# Nanobody recognition of a SPOR domain-containing protein

The site considered here, on a SPOR domain-containing protein from a termite gut metagenome, poses a problem of mixed chemistry. Its helices and loops display leucines and aromatic rings beside charged and polar groups, so a binder must cover nonpolar surface while leaving those groups with water or another partner.

The target sequence is: MLGTRHTGDEVKILKISGYRVQLYAGNNSREAHNYVTTLASKVKELFPDTEVYTFFTPPRWICQAGDFSTIEEAEAMLHQLKSFLLLKDMFIVKEQINVRL

The binder is a nanobody (VHH) with the starting sequence: QVQLVESGGGLVQTGDSLRLSCAASGRISSDYPMGWFRQAPGKERELVAAISYDGSSIYYADFAKGRFTISRDNAKNMLYLRMSSLKPEDTAVYYCAAVSLTIDDGGLELDIYWGQGTQVTVSS

The predicted pose of the binder on its target:
Amino acid sequence: MLGTRHTGDEVKILKISGYRVQLYAGNNSREAHNYVTTLASKVKELFPDTEVYTFFTPPRWICQAGDFSTIEEAEAMLHQLKSFLLLKDMFIVKEQINVRL
Amino acid sequence: QVQLVESGGGLVQTGDSLRLSCAASGRISSDYPMGWFRQAPGKERELVAAISYDGSSIYYADFAKGRFTISRDNAKNMLYLRMSSLKPEDTAVYYCAAVSLTIDDGGLELDIYWGQGTQVTVSS
């Protein structure tokens, strides 16, 4: 029988294919970087259970919300964001998402 | 420059109805989308219902559909949430929010205004 080591209370993240809501895609500028940072902070204030990601995919600064395993969940988040007229160009994208175990 | 004050919370029994009110002051009127959020003990704040600035578009969370009604009276600067068929799971602090989103050529502005919250407790 192999001995089993437990690292109890450790948070585990699984990366799988899923969906996110893309909130903003700017250009390669300091202004666009500042905008995605500010946007991410405000969305987190409204939706604290939702992870918000900012990253650079040349030539754009990108802001995305959520880690959804189904399109229905992503559509629900999109509807919630649109209820506040947050941004007009939001849409669902396929991404590798983080699932907390 | 915007202040929101909730009222109407309290202790009620399962099956009861309750009406929450949110008085807005300052320069907010019919210009802002508004919503009700709630936060139960040990949980993060979650959206209950949202209403567009003119009342023409309304969102309800799944748990609220068929039981809760959001409305606004822009002449009085009031937002309401009528809650019926209340359950113990509805126990939470309820917050009013107004969201100002401005997108122009120079940038993105986002202001979020929160009320202080009103406690709703639903006993078995």

All structures and binding effects described here are computational estimates that experiments would have to confirm.

In the starting model, binder residues P33, F37, L47, A50 and V99 surround target F84, while F37, V99, I112 and W114 meet target L46. Each candidate is made from, and compared with, the best design so far, called the baseline. Substitutions are carried forward only when a candidate becomes the baseline.

## Y59L

Y59L is level with the baseline by the score. At this CDR2 position, leucine rests against target H79 and Q80 just as tyrosine does, suggesting that the ring and hydroxyl are dispensable.

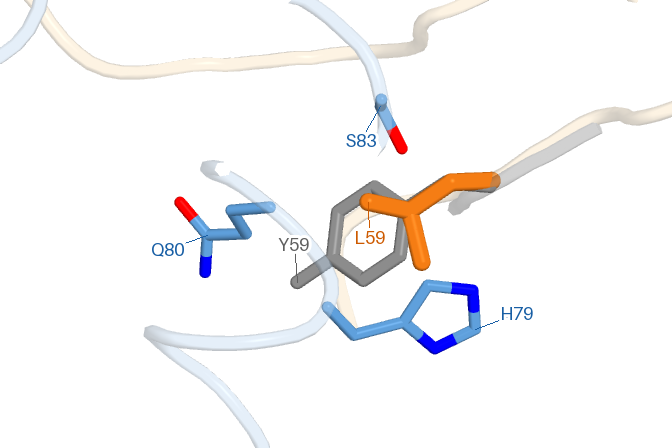
Y59L beside target H79, Q80 and S83, with the old side chain in gray, the new one in orange and target residues in blue. In every panel, a dashed line is a polar contact in that particular model; only those that persist from model to model count as bonds in the text.

## P33R+I103L+I112M

P33R+I103L+I112M leaves the score essentially unchanged. Arginine in CDR1 keeps proline's contact with target F84 and also reaches S83 and L86. In CDR3, residue 103 exchanges a marginal contact with target L87 for packing against Y24 and Y35, while M112 retains target K42, E45 and L46. Touching more residues brings no evident net benefit.

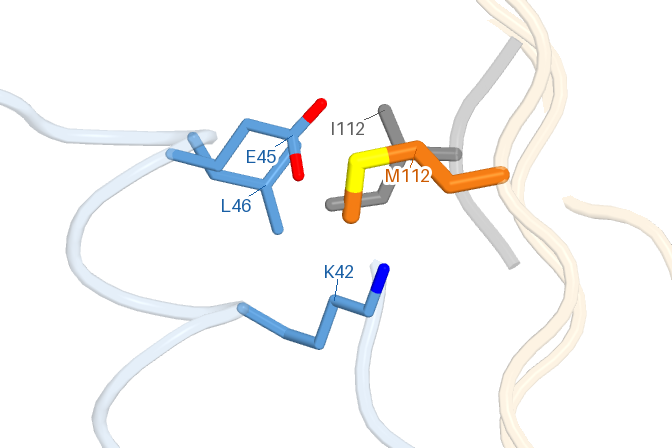
I112M beside target K42, E45 and L46.

## Y59D+L110R

By the score, Y59D+L110R is far inferior. The original side chains lie against target H79 and Q80 and against K42, respectively, but the candidate cannot be placed reliably. Desolvating aspartate may be costly, as may bringing arginine near a lysine, though neither effect is isolated.

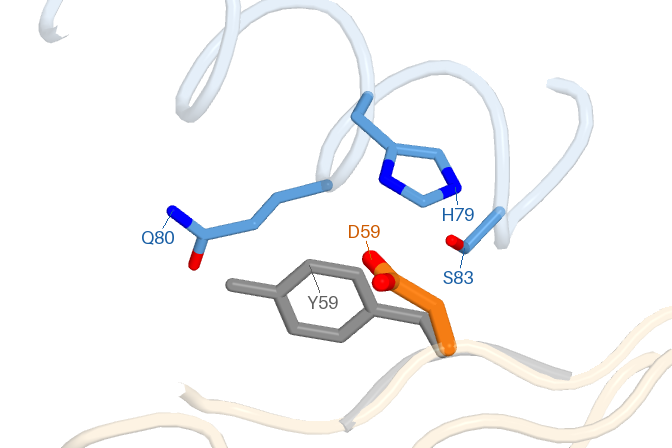
Y59D overlaid on the baseline pose, near target H79, Q80 and S83.

## Y59I

Y59I is inferior by the score. Isoleucine keeps target H79 and Q80 and adds S83, but framework L47 loses target F47. Since leucine is tolerated, branching close to the backbone may be what disturbs the neighboring packing.

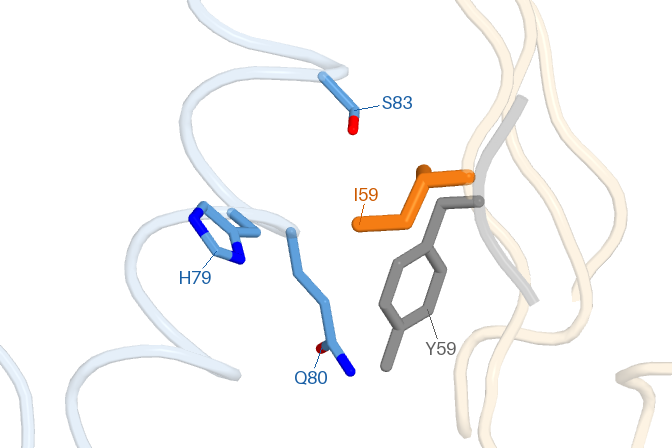
Y59I with target H79, Q80 and S83.

## G106P+L110M

The score barely distinguishes G106P+L110M from the baseline. In CDR3, proline meets target E31 and A32 where glycine has no consistent partner, and methionine adds target L39 and L85 to the K42 contact. These gains do not explain the unchanged result.

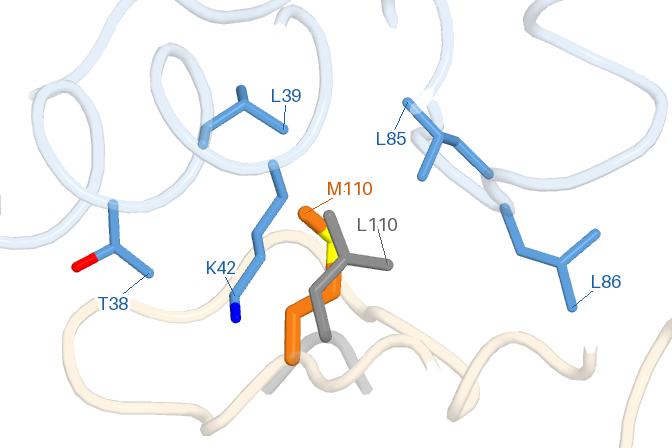
L110M among target T38, L39, K42, L85 and L86.

## V99K

V99K alone is far inferior by the score. This CDR3 valine sits against target L46 and F84, and with lysine no dependable binding geometry emerges. A long, charged side chain probably suits that hydrophobic space poorly.

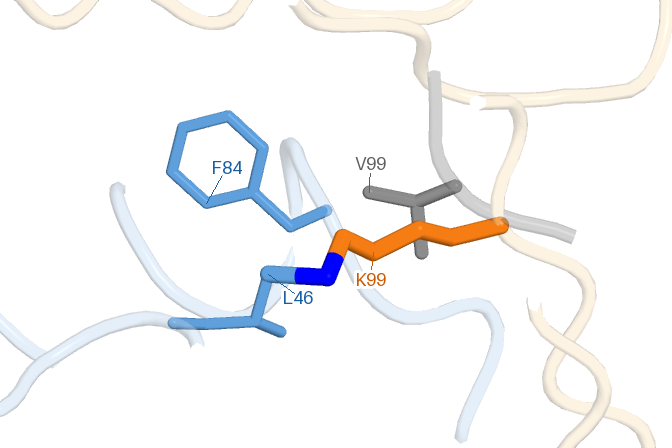
V99K beside target L46 and F84.

## L108A+L110E

The CDR3 pair L108A+L110E is far inferior by the score. The two leucines contact target L39 and K42, respectively, whereas the candidate's placement is uncertain. Glutamate could in principle pair with K42, but the combined loss of nonpolar surface may matter more.

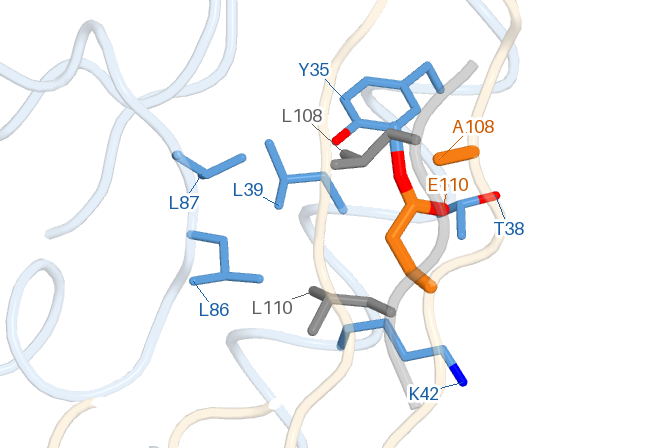
L108A+L110E near target Y35, T38, L39 and K42.

## G35Y

G35Y, in CDR1, proves far inferior by the score. Glycine only grazes target F84, and the tyrosine candidate has no reliable pose. The absence of a side chain may be useful here, leaving room for the target's ring.

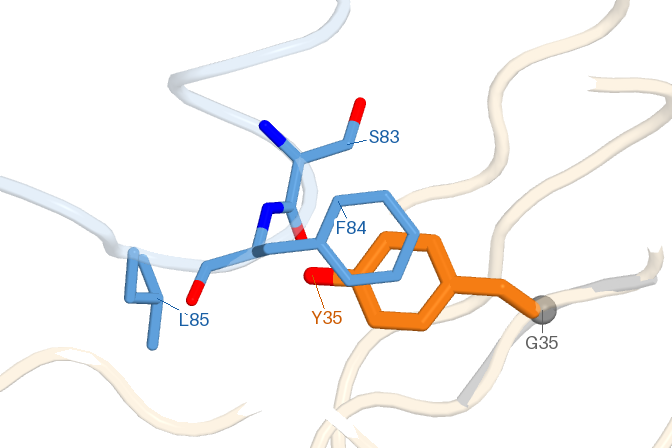
G35Y overlaid on the baseline pose, near target S83, F84 and L85.

## Y59K+L108V

With Y59K+L108V, the design is far inferior by the score. No trustworthy model shows what replaces the contacts of Y59 with target H79 and Q80, or of L108 with target L39. Either the added charge or the shorter CDR3 side chain could be responsible.

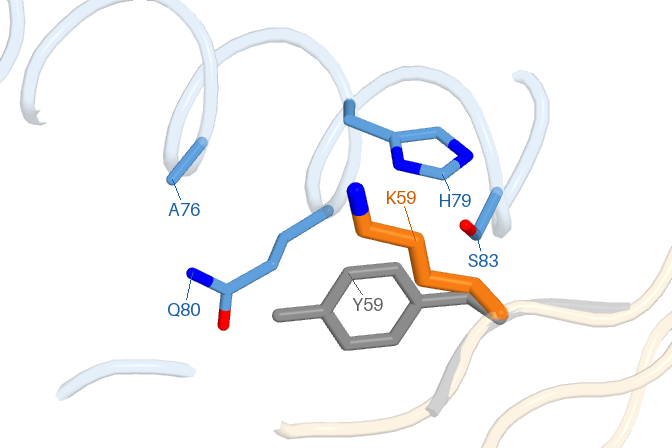
Y59K superimposed on the baseline pose, with target A76, H79, Q80 and S83.

## V99Y+G106I+L110Y

V99Y+G106I+L110Y is far inferior by the score, and its orientation is unresolved. All three CDR3 residues grow, including a glycine without a regular target partner. Crowding where V99 meets target L46 and F84 is plausible, although isoleucine, or the tyrosine near target K42, may contribute.

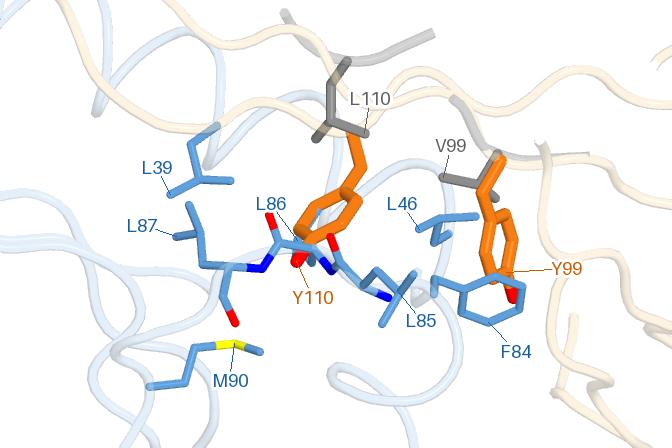
V99Y and L110Y overlaid on the baseline pose, near target L39, L46, F84 and L85.

## P33R+L110F+I112D

By the score, P33R+L110F+I112D is far inferior. Its contacts cannot be assigned with confidence. Aspartate is a reasonable suspect, since it replaces an isoleucine lying against target K42, E45 and L46 and would put negative charge near a glutamate. The changes beside target F84 and K42 cannot be excluded.

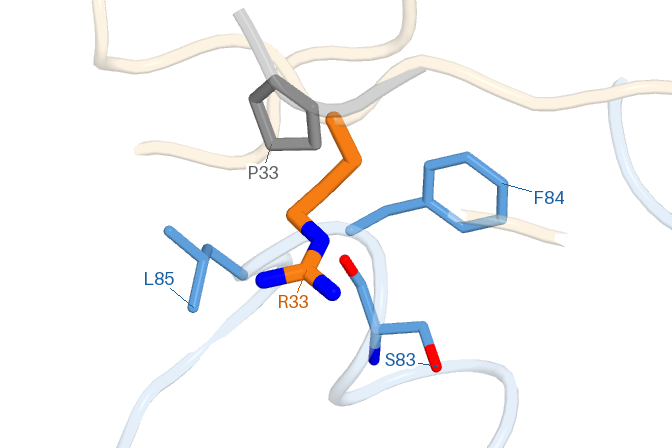
P33R superimposed on the baseline pose, beside target S83, F84 and L85.

## P33R+L101I

P33R+L101I is far superior by the score and becomes the baseline. Where proline touches only target F84, arginine also contacts S83 and L86 and hydrogen-bonds to the S83 backbone. In CDR3, residue 101 keeps target L85 but exchanges packing against L86 for a hydrogen bond between the two backbones. Binder T102 also bonds to the L86 backbone, and L110 gains target L39.

Isoleucine may help align CDR3 with this target loop, satisfying polar backbone groups beside a hydrophobic patch. The two substitutions arrive together, however, so the credit belongs to the pair.

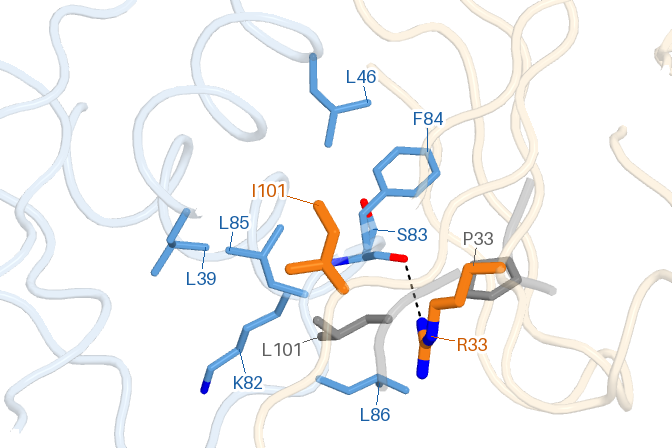
P33R+L101I beside target S83, F84, L85 and L86.

## V99L+G107S

Against the new baseline, V99L+G107S is far inferior by the score. Leucine still meets target L46 and F84, while serine loses glycine's faint contact with target Y35. Framework R45 gains a hydrogen bond to the target E45 backbone, but T102 loses its bond to target L86. Either substitution may shift CDR3 enough to weaken that loop pairing.

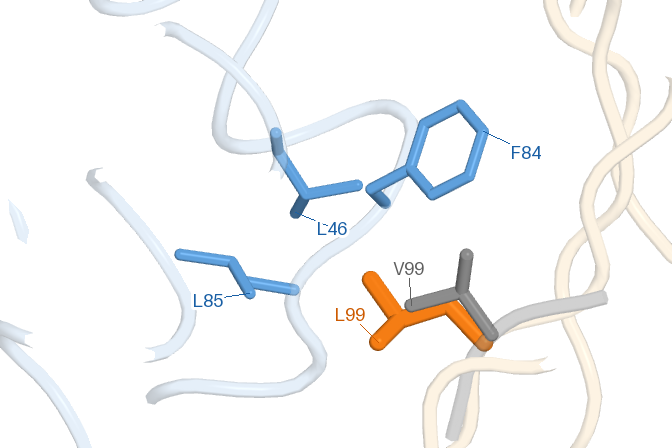
V99L with target L46, F84 and L85.

## R33T

R33T is superior by the score and joins L101I in the baseline. Threonine retains only target F84, giving up arginine's contacts with S83 and L86. In the framework, R45 gains hydrogen bonds to the backbones of target E45 and L46, and F37 replaces L47 against target F47. Binder E44 leaves target P48 and the like-charged D49. The benefit may therefore come from how the framework settles, despite the local loss of contacts.

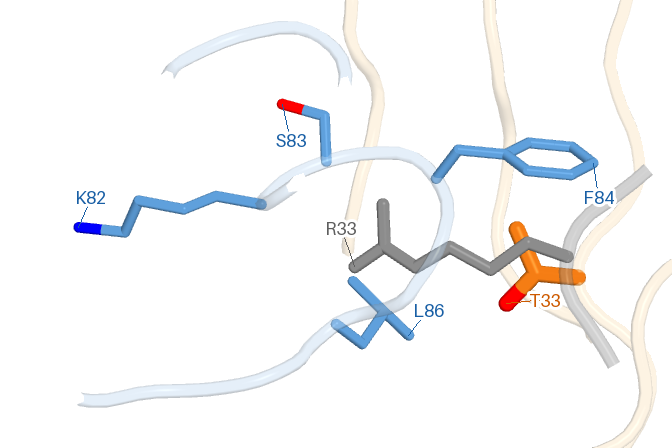
R33T near target K82, S83, F84 and L86.

## G106D+L110F+I112M

The CDR3 combination G106D+L110F+I112M is far inferior by the score. Aspartate loses glycine's glancing contacts with target E31 and N34. Phenylalanine gains target T38 and L39 but loses L85 and the backbone hydrogen bond to K42, while methionine keeps isoleucine's partners. Elsewhere, L108 leaves target L39, R45 loses its bond to target L46, and E44 again approaches target D49. These dispersed changes identify no single cause.

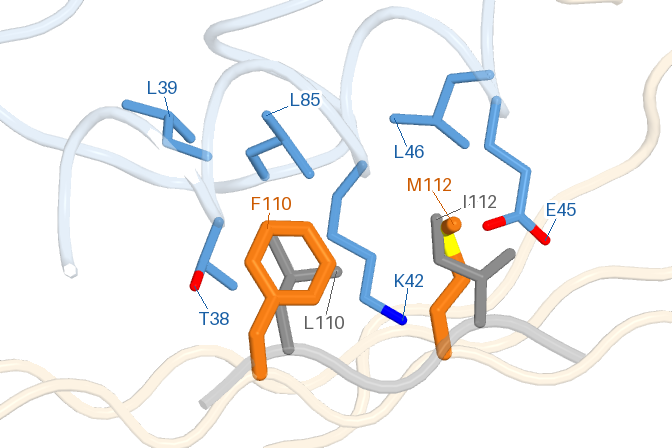
L110F and I112M among target T38, L39, K42, E45 and L46.

## T33R+Y59L+L110F

T33R+Y59L+L110F is superior by the score, and all three substitutions enter the baseline. F110 gives up target L85 but lies along the helix at Y35, T38, L39 and K42, keeping its backbone hydrogen bond to K42. R33 adds target S83 to F84, while L59 releases S83 and retains H79 and Q80.

Binder A50 gains target F84, although F37 loses target F47, R45 loses target L46 and P48, and E44 returns beside P48 and D49. Broader aromatic packing may outweigh these costs, but L110F also occurs in far inferior candidates, so only the combination is supported.

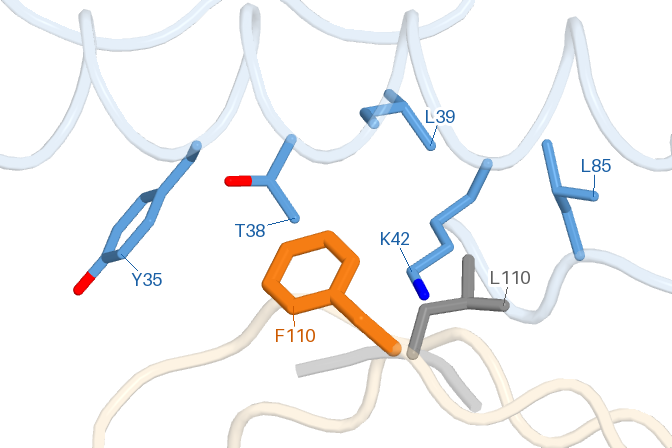
L110F with target Y35, T38, L39, K42 and L85.

## L59T

L59T is comparable to the baseline by the score, so leucine stays. Threonine preserves packing against target H79 and Q80 and adds hydrogen bonds to H79 and S83. These may merely repay the cost of removing its hydroxyl from water.

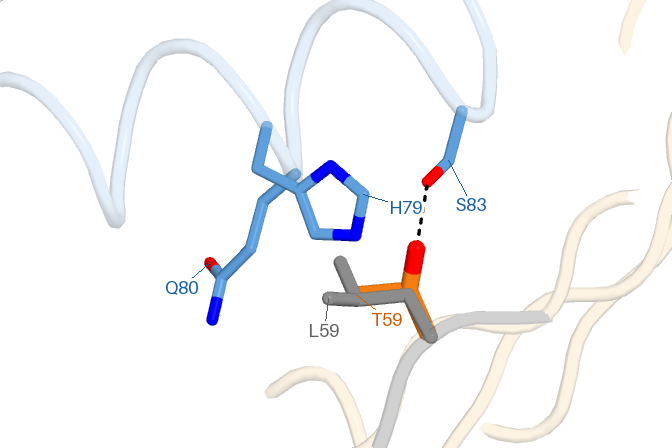
L59T beside target H79, Q80 and S83.

## D31P+L59R+V99Q

By the score, D31P+L59R+V99Q is far inferior, and no reliable complex emerges. D31 in CDR1 has no persistent target contact, although proline could alter that loop. Arginine brings charge toward target H79 and Q80, and glutamine puts an amide where valine meets L46 and F84. Any of these could contribute.

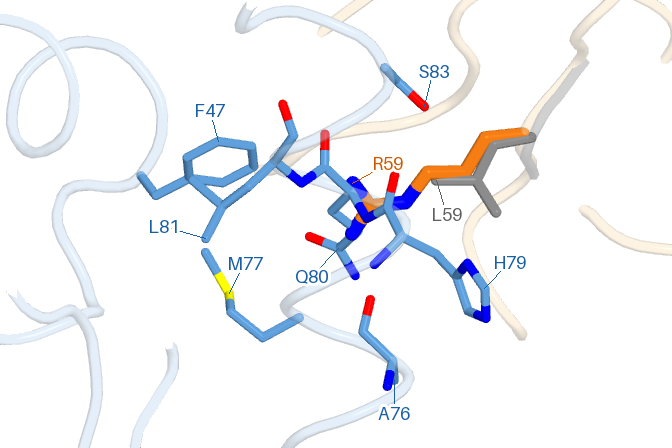
L59R overlaid on the baseline pose, near target F47, H79, Q80 and S83.

## V99I+T102L

V99I+T102L is far inferior by the score. Isoleucine retains target L46 and F84, but L102 loses threonine's hydrogen bond to the L86 backbone and only brushes that residue. Binder I103 also loses target Y35, and F110 its bond to K42, while L59 gains S83. Removing the hydroxyl is a plausible cause, though extra bulk at binder position 99 may also displace CDR3.

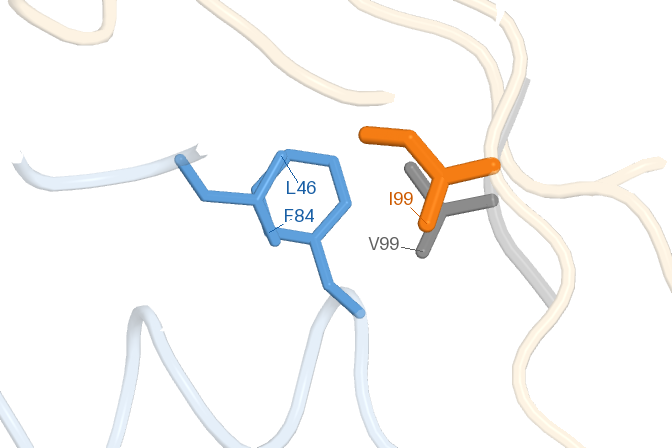
V99I beside target L46 and F84.

## P33R+Y59L+L101I+L110F

The best design overall carries P33R+Y59L+L101I+L110F. It is far superior to the starting nanobody by the score, and its interface is predicted with confidence.

Its sequence is: QVQLVESGGGLVQTGDSLRLSCAASGRISSDYRMGWFRQAPGKERELVAAISYDGSSILYADFAKGRFTISRDNAKNMLYLRMSSLKPEDTAVYYCAAVSITIDDGGLEFDIYWGQGTQVTVSS

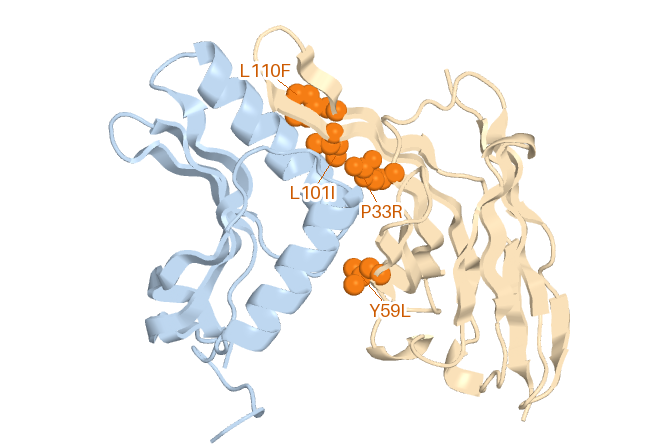
The whole final complex, with the target in pale blue, the binder in pale orange and side chains that differ from the start as orange spheres.

The predictions favor a hydrophobic center in which binder F37, L47, A50, V99, I112 and W114 cover target L46 and F84. Valine is preferred at position 99: every candidate that replaces it is far inferior, although only lysine is tested alone. Beside this center, the favored CDR3 hydrogen-bonds to the target L86 backbone through I101 and T102, and presents nonpolar I103, L108 and F110 to the helix bearing target Y35.

Other binder positions are more permissive. Position 33 accepts arginine or threonine, with threonine superior in the only direct comparison. Position 59 accepts tyrosine, leucine or threonine, but isoleucine less well.

The predictions argue against bulk at binder positions 35 and 99. Less certainly, because the evidence comes from combined substitutions, they also argue against charge at 59, 110 or 112, shortening L108 and removing the T102 hydroxyl. Overall, they favor a close nonpolar fit that preserves hydrogen bonds to the target backbone at L86 over simply adding contacts.